The surface covered by this nanobody was a mostly helical patch, with adjoining loops, on an aldehyde dehydrogenase family protein from Dankookia rubra. It mixed exposed hydrophobic side chains with charged ones.

Target sequence, possibly a single domain: MTSTDTELLELCAAWRQAVDRFIPIADRLAGMLDRDWSAADRVLNKEVEGEVFGLERRIFDTEAATLAGLKAKAGVLDYMDTAMGVSPNSEYAASLVTDIVALGAAW

Starting nanobody: EVQLVESGGGLVQAGGSLRLSCAASGSSVRIGNVGWYRQAPGKQRVVVASILRNGYIWYSNSVKGRFTISRDNAKNTVYLQMNSLKPEDTAVYYCWLVSEDDDDYWGQGTQVTVSS

Predicted complex (target, then binder):
Amino acid sequence: MTSTDTELLELCAAWRQAVDRFIPIADRLAGMLDRDWSAADRVLNKEVEGEVFGLERRIFDTEAATLAGLKAKAGVLDYMDTAMGVSPNSEYAASLVTDIVALGAAW
Amino acid sequence: EVQLVESGGGLVQAGGSLRLSCAASGSSVRIGNVGWYRQAPGKQRVVVASILRNGYIWYSNSVKGRFTISRDNAKNTVYLQMNSLKPEDTAVYYCWLVSEDDDDYWGQGTQVTVSS
């Protein structure tokens, strides 16, 4: 195995695609009072949201072994802010910091 | 058990600003979707701004660019910063919260009055 970051990069790409599918669904539903959501909409929202959250957990539970992996994880946090308007989760930011410290120690 | 307490409403002149807060007190609840809706006299309730549990933020077109919603999960508090207020923003503002178990909670409302 030549790089563990190959899988990390694939997760980040899958996450980006899942978020881009989620945003138009979220835009429609977020403007409705929750009690007005249909049962089908609740299922759809849980499905797409679960995919996004699942990928995020896998990404930030995966150590970055290279600069490319660090950039990919940072790009996920940046896209959360720019595409969804959400400051990075402190746990996810800490995951990135831990990776930077570990790589710096190996220099 | 879970209570939502809004604060920050009041009377303000057009062009002014107000910051609404909504604190969830009582038992620990895992917050999912949160938001603000408003109801003007004789009108239906409308969602003003919301944050979905995954962090997606939505604004109605009537407030986009003027209002900013935020949340502090450590304090279980939701905020609405309202800038460039207009008389048509006059309403009772309610926060609402849907837990991760799909239980929904509403506050008592806070009056916002914007004079010309």

All structures and effects here came from computation, and none was confirmed by experiment. Numbering is sequential along each chain, with no antibody scheme. Mutations are always in the binder, and each candidate was built on and compared with the working design, the best one so far.

The first candidate carried N33R in CDR1 with L52M and Y56P in CDR2. N33 had hydrogen-bonded to target D34, and L52 had rested on target A26, A30 and W37. Y56 had covered target F22, I23, A26 and M84 while hydrogen-bonding to D27. The modelled interaction got weaker, and no reliable pose emerged. Proline lacks tyrosine's aromatic ring and hydroxyl and restricts the backbone, making it a plausible cause.

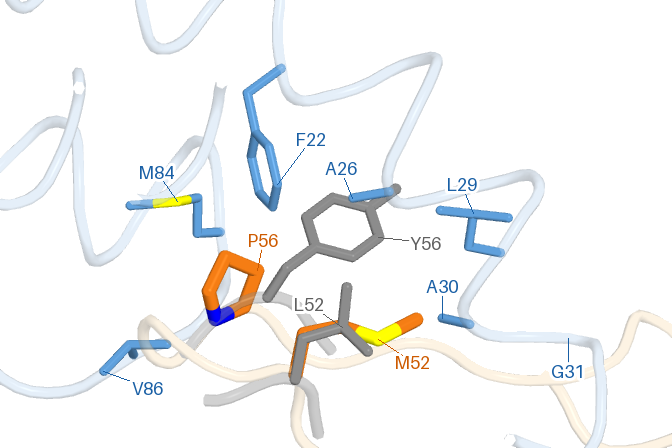
Y56P and L52M overlaid on the earlier pose near target F22, A26 and A30, with old side chains gray, new ones orange and target residues blue. In every panel, a dashed line is a polar contact in that particular model; the text counts only contacts that most of the models share.

Next came S50D, L52Y and G55D, all in CDR2. S50 had hydrogen-bonded to the backbone of target A30, which L52 also touched, and G55 had grazed target V86. This candidate was predicted to bind much more weakly and could not be placed confidently. Added carboxylates may have suited this partly acidic surface poorly, or the tyrosine may have crowded it.

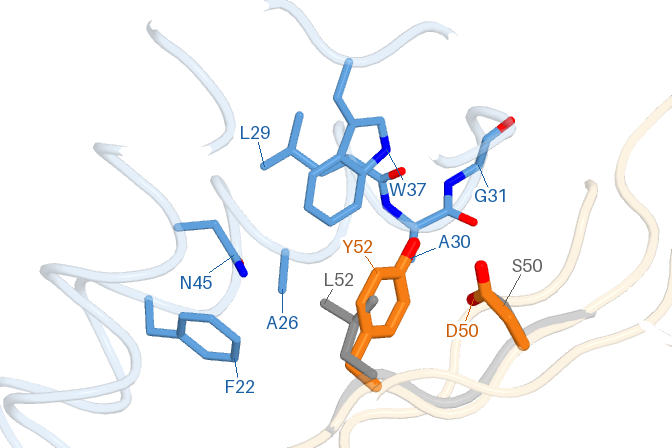
L52Y and S50D superimposed on the earlier pose beside target A26, A30 and W37.

S50G and Y56L changed the serine bonded to target A30 and the tyrosine bonded to target D27. The result was a far poorer predicted binder with an uncertain pose, perhaps because both hydroxyls were gone.

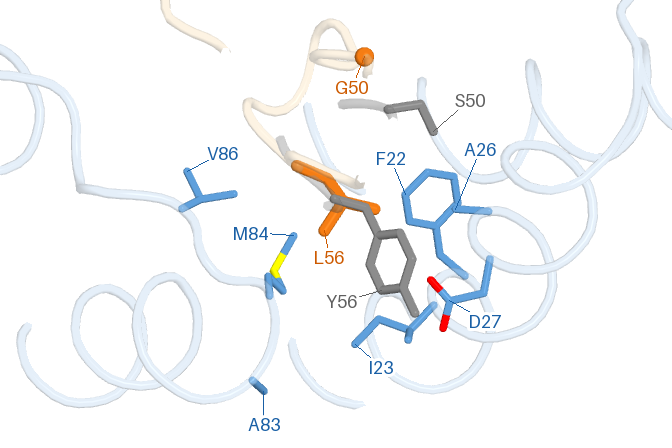
Y56L and S50G with target F22, I23, D27 and M84.

G55A and Y56F added a methyl near target V86 and removed the hydroxyl that had reached target D27. The pair was predicted to diminish binding. No dependable contacts were available, but an aromatic ring alone may have been insufficient at binder position 56.

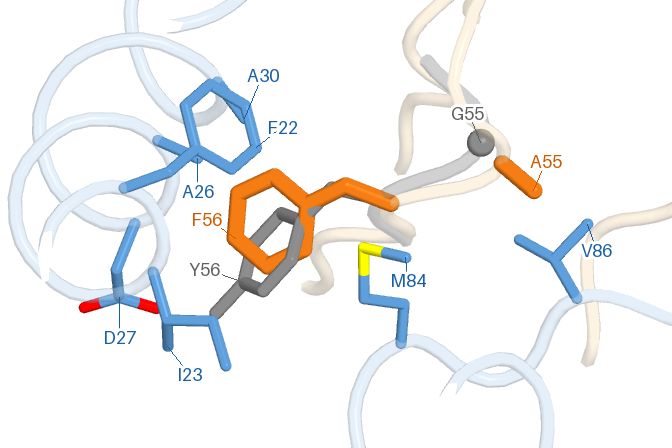
Y56F and G55A, placed on the earlier pose, near target D27, M84 and V86.

Another candidate combined Y56M, over the hydrophobic patch around target I23, with I57R and D102A. I57 had brushed target M84 and G85, while D102 in CDR3 had formed a salt bridge with target K46. It was expected to be a weaker binder, and its placement was unresolved. Losing either the ring or the charge pair could account for that.

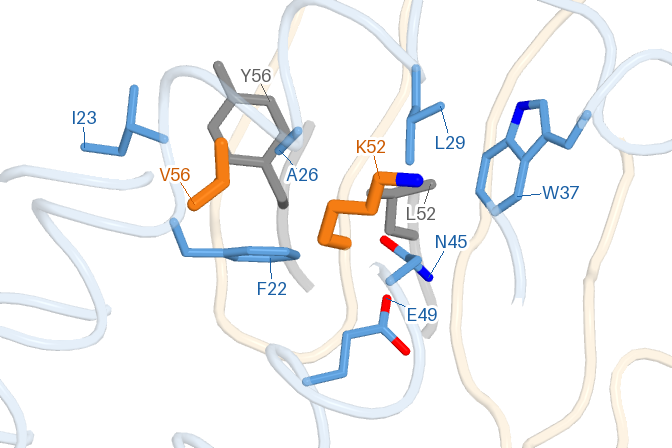
Y56M and I57R mapped onto the earlier pose by target I23, M84 and G85.

Hold the starting design in mind again for L52Q, R53N and Y56W.Before reaching them, one candidate belongs just ahead of the Y56M combination in the order tried: L52K, Y56V and D102Y. These replaced the leucine against target W37, the tyrosine at target D27 and the partner of target K46. The modelled interaction got much weaker, with no trustworthy pose. A lysine on a hydrophobic spot may have compounded the loss of the ring and salt bridge.

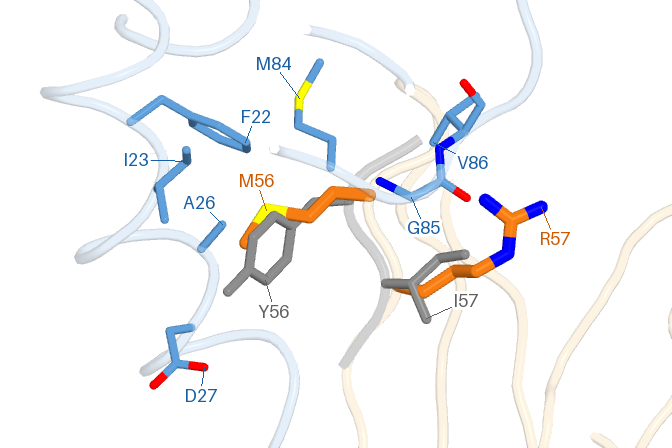
This view shows Y56M and I57R on the earlier pose by target I23, M84 and G85, whereas the preceding view actually shows Y56V and L52K with target F22, I23 and W37.

As for L52Q, R53N and Y56W, binder R53 had lightly touched target E49 and F53, and the other two residues had shared target A26. Binding was predicted to be weaker, and the geometry was unclear. Glutamine may have been too polar, or tryptophan too bulky.

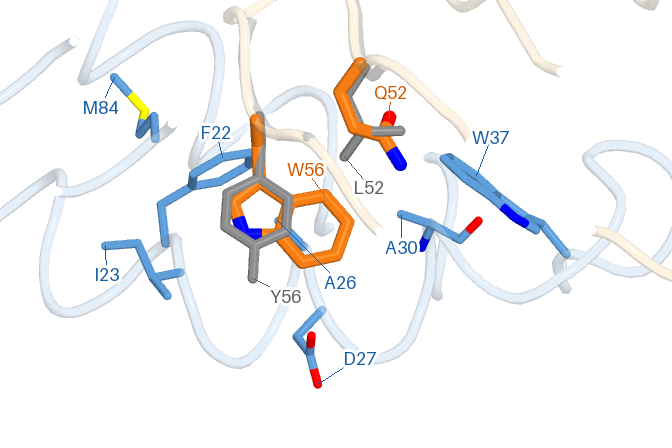
Y56W and L52Q laid over the earlier pose with target A26, D27 and W37.

G55E and Y56F put an acid beside target V86 and again removed the hydroxyl bonded to target D27. This was a poorer predicted binder without a settled pose. Both phenylalanine candidates also replaced G55, so the hydroxyl's contribution was never isolated.

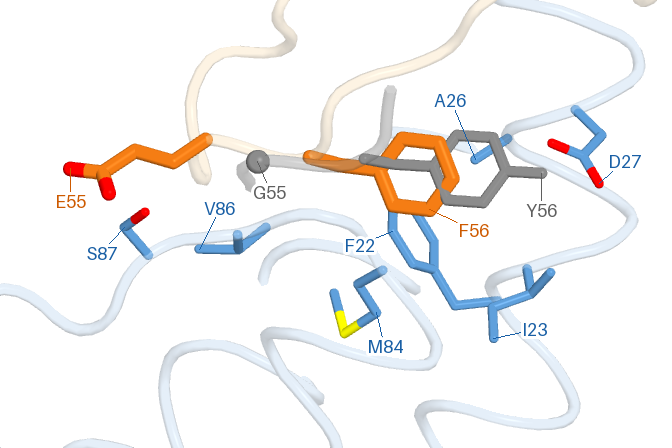
Y56F and G55E near target D27, V86 and S87.

N33S, L52M and N54G altered the partner of target D34, the leucine on target A30 and an asparagine lying against target F22 and E49. Predicted binding was essentially unchanged, and the starting design stayed. S33 and G54 made only glancing contacts, M52 rested on target A26 and A30, and framework R45 gained a salt bridge to target D36. Gains and losses may have cancelled.

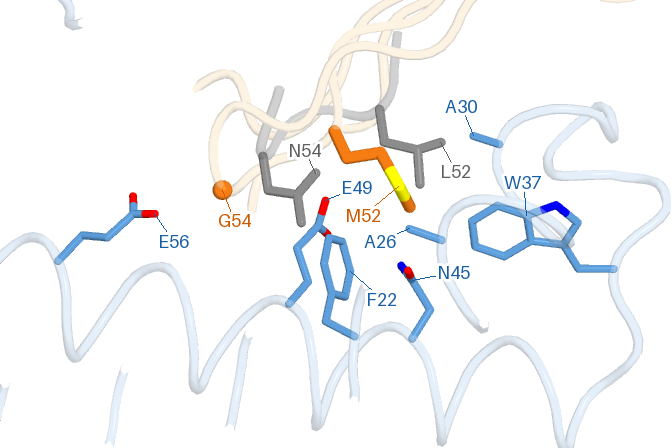
L52M and N54G among target F22, A26, A30 and E49.

N33R and L52M were then tried as a pair, at the sites facing target D34 and target A26, A30 and W37. The modelled interaction got stronger, and this became the working design. R33 formed a salt bridge with target D34 and hydrogen bonds to the backbone of A30 and M32, while M52 lay against target A30 and W37. Arginine's reach and charge probably suited that loop, though either mutation could have contributed. The first candidate differed only by Y56P, which identified the proline as its liability.

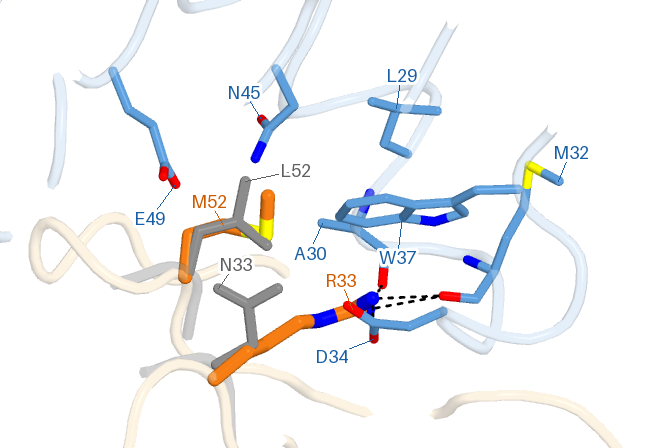
N33R and L52M with target A30, M32, D34 and W37.

G32S and N54A followed. G32 in CDR1 had no consistent target contact, and N54 now leaned on target F22 and F53. The pair was predicted to boost binding and was carried forward. A54 touched target F22 and E49, and the backbones of binder residues 53 and 54 both hydrogen-bonded to E49. A smaller side chain may have let CDR2 settle closer. S32 still lacked a steady partner, although an indirect effect remained possible.

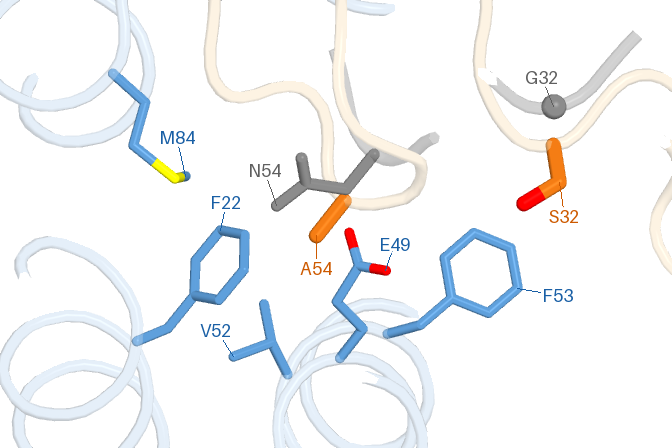
N54A and G32S with target F22, E49, V52 and F53.

I57M and W58L changed the end of CDR2. I57 had touched target G85 and shared a backbone hydrogen bond with M84, while W58 had spanned target D27, A30 and G31. The candidate was expected to be a much weaker binder and had no reliable pose. Leucine probably could not replace the broad indole face, though the methionine may also have mattered.

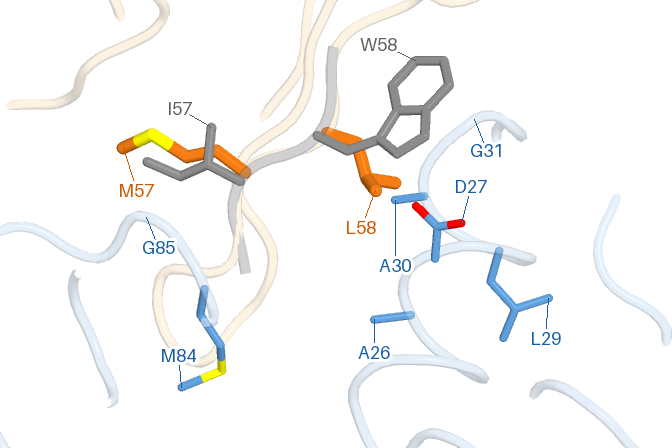
W58L and I57M set onto the earlier pose near target D27, A30, G31 and M84.

M52L and R53Y restored leucine where methionine had met target A26, A30 and W37, and replaced the arginine whose backbone bonded to target E49. The modelled interaction weakened. Y53 kept that bond and lay against target E49 and F53, but L52 traded target W37 for F22, and binder R33 lost its bonds to the target backbone. These shifts did not clearly explain the result.

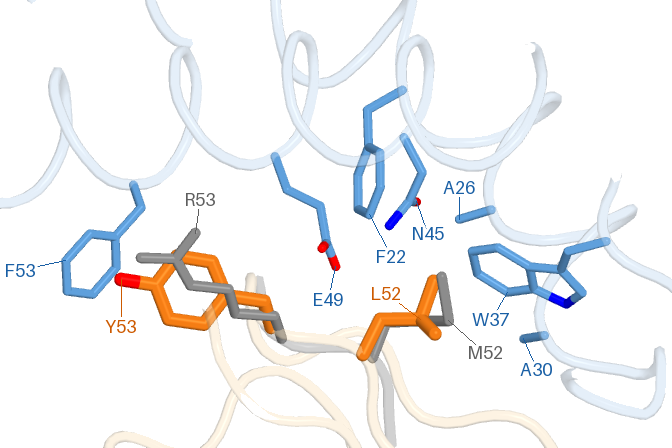
M52L and R53Y beside target F22, W37, E49 and F53.

R53G, I57V and D104W involved the residues with backbone bonds to target E49 and M84, plus a CDR3 aspartate that had skimmed target R35. This candidate was predicted to bind more tightly and became the working design. G53 and V57 preserved the backbone bonds, W104 rested on target D34, and A54 gained target F53. Binder R33 again lost its bonds to the target backbone, now sitting against target W37 and near the like-charged R42. The added packing may have outweighed that, but no single mutation could be credited.

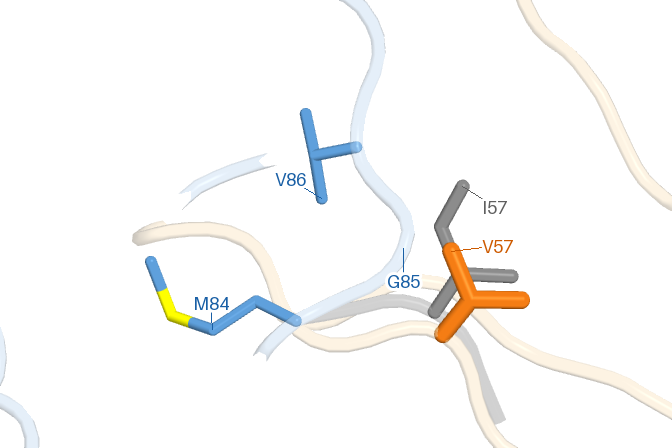
I57V next to target M84, G85 and V86.

G53S and Y56A changed the glycine bonded to target E49 and the tyrosine covering target I23, A26, D27 and M84. Predicted binding fell sharply, leaving no confident placement. Loss of the tyrosine was the likelier cause, in line with its other replacements.

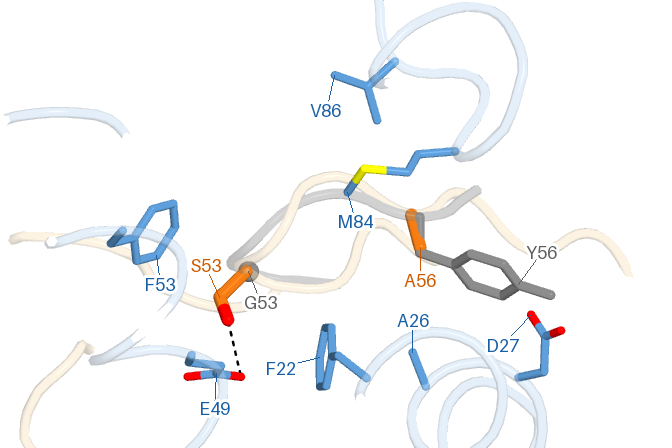
Y56A and G53S with target A26, D27, E49 and M84.

G53R and A54G altered both residues bonded to target E49, of which A54 had also nestled against target F22, V52 and F53. The outcome was a far poorer predicted binder. R53 lay against target E49 and F53, but G54 scarcely reached the target and both backbone bonds disappeared. Glycine at 54 had been tolerated in a candidate that replaced asparagine, so the cost here probably reflected losing the close fit associated with alanine.

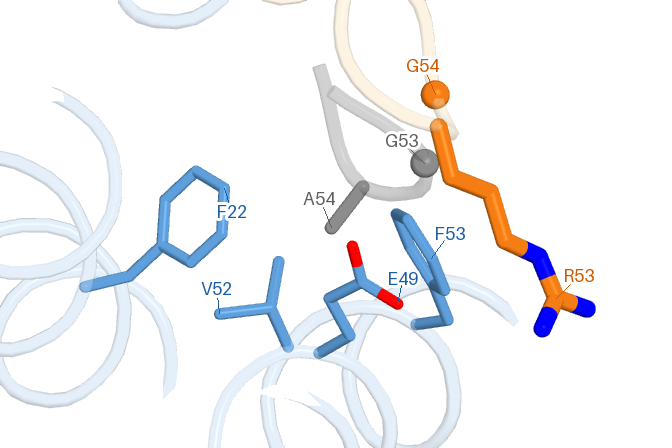
A54G and G53R facing target F22, E49, V52 and F53.

The best design overall carried G32S, N33R, L52M, R53G, N54A, I57V and D104W. It was predicted to bind much more tightly than the start, with moderate confidence in its interface.

Final sequence: EVQLVESGGGLVQAGGSLRLSCAASGSSVRISRVGWYRQAPGKQRVVVASIMGAGYVWYSNSVKGRFTISRDNAKNTVYLQMNSLKPEDTAVYYCWLVSEDDDWYWGQGTQVTVSS

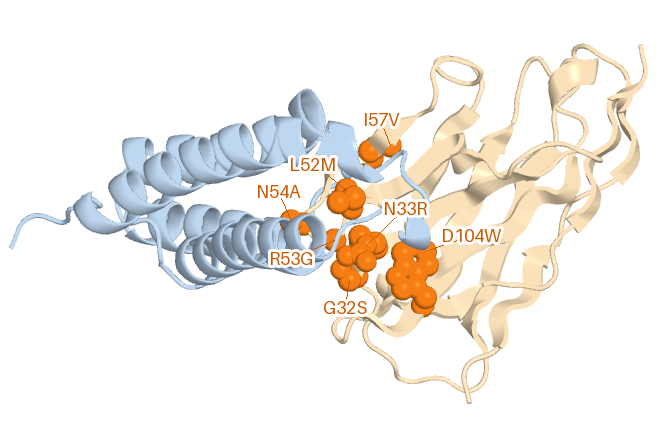
The whole final complex, with the target pale blue, the binder pale orange and side chains changed from the start as orange spheres.

The predictions favored an interface carried by CDR2: tyrosine at 56 to cover the hydrophobic patch and reach target D27, tryptophan at 58 over target A30 and G31, serine at 50 to bond to the target backbone, and flexible, nonpolar methionine at 52. They also favored a compact G53 and A54 turn with its backbone facing target E49, and valine or isoleucine at 57. Around that core, the best model had R33 against target W37, W104 on target D34, D102 paired with target K46, and framework Y37, R45 and V47 around target L33.

The changes to avoid, judged mostly from combined mutations, were replacing Y56, shrinking W58, trimming A54 to glycine, substituting S50 or G55, and putting a polar, charged or aromatic residue at binder position 52.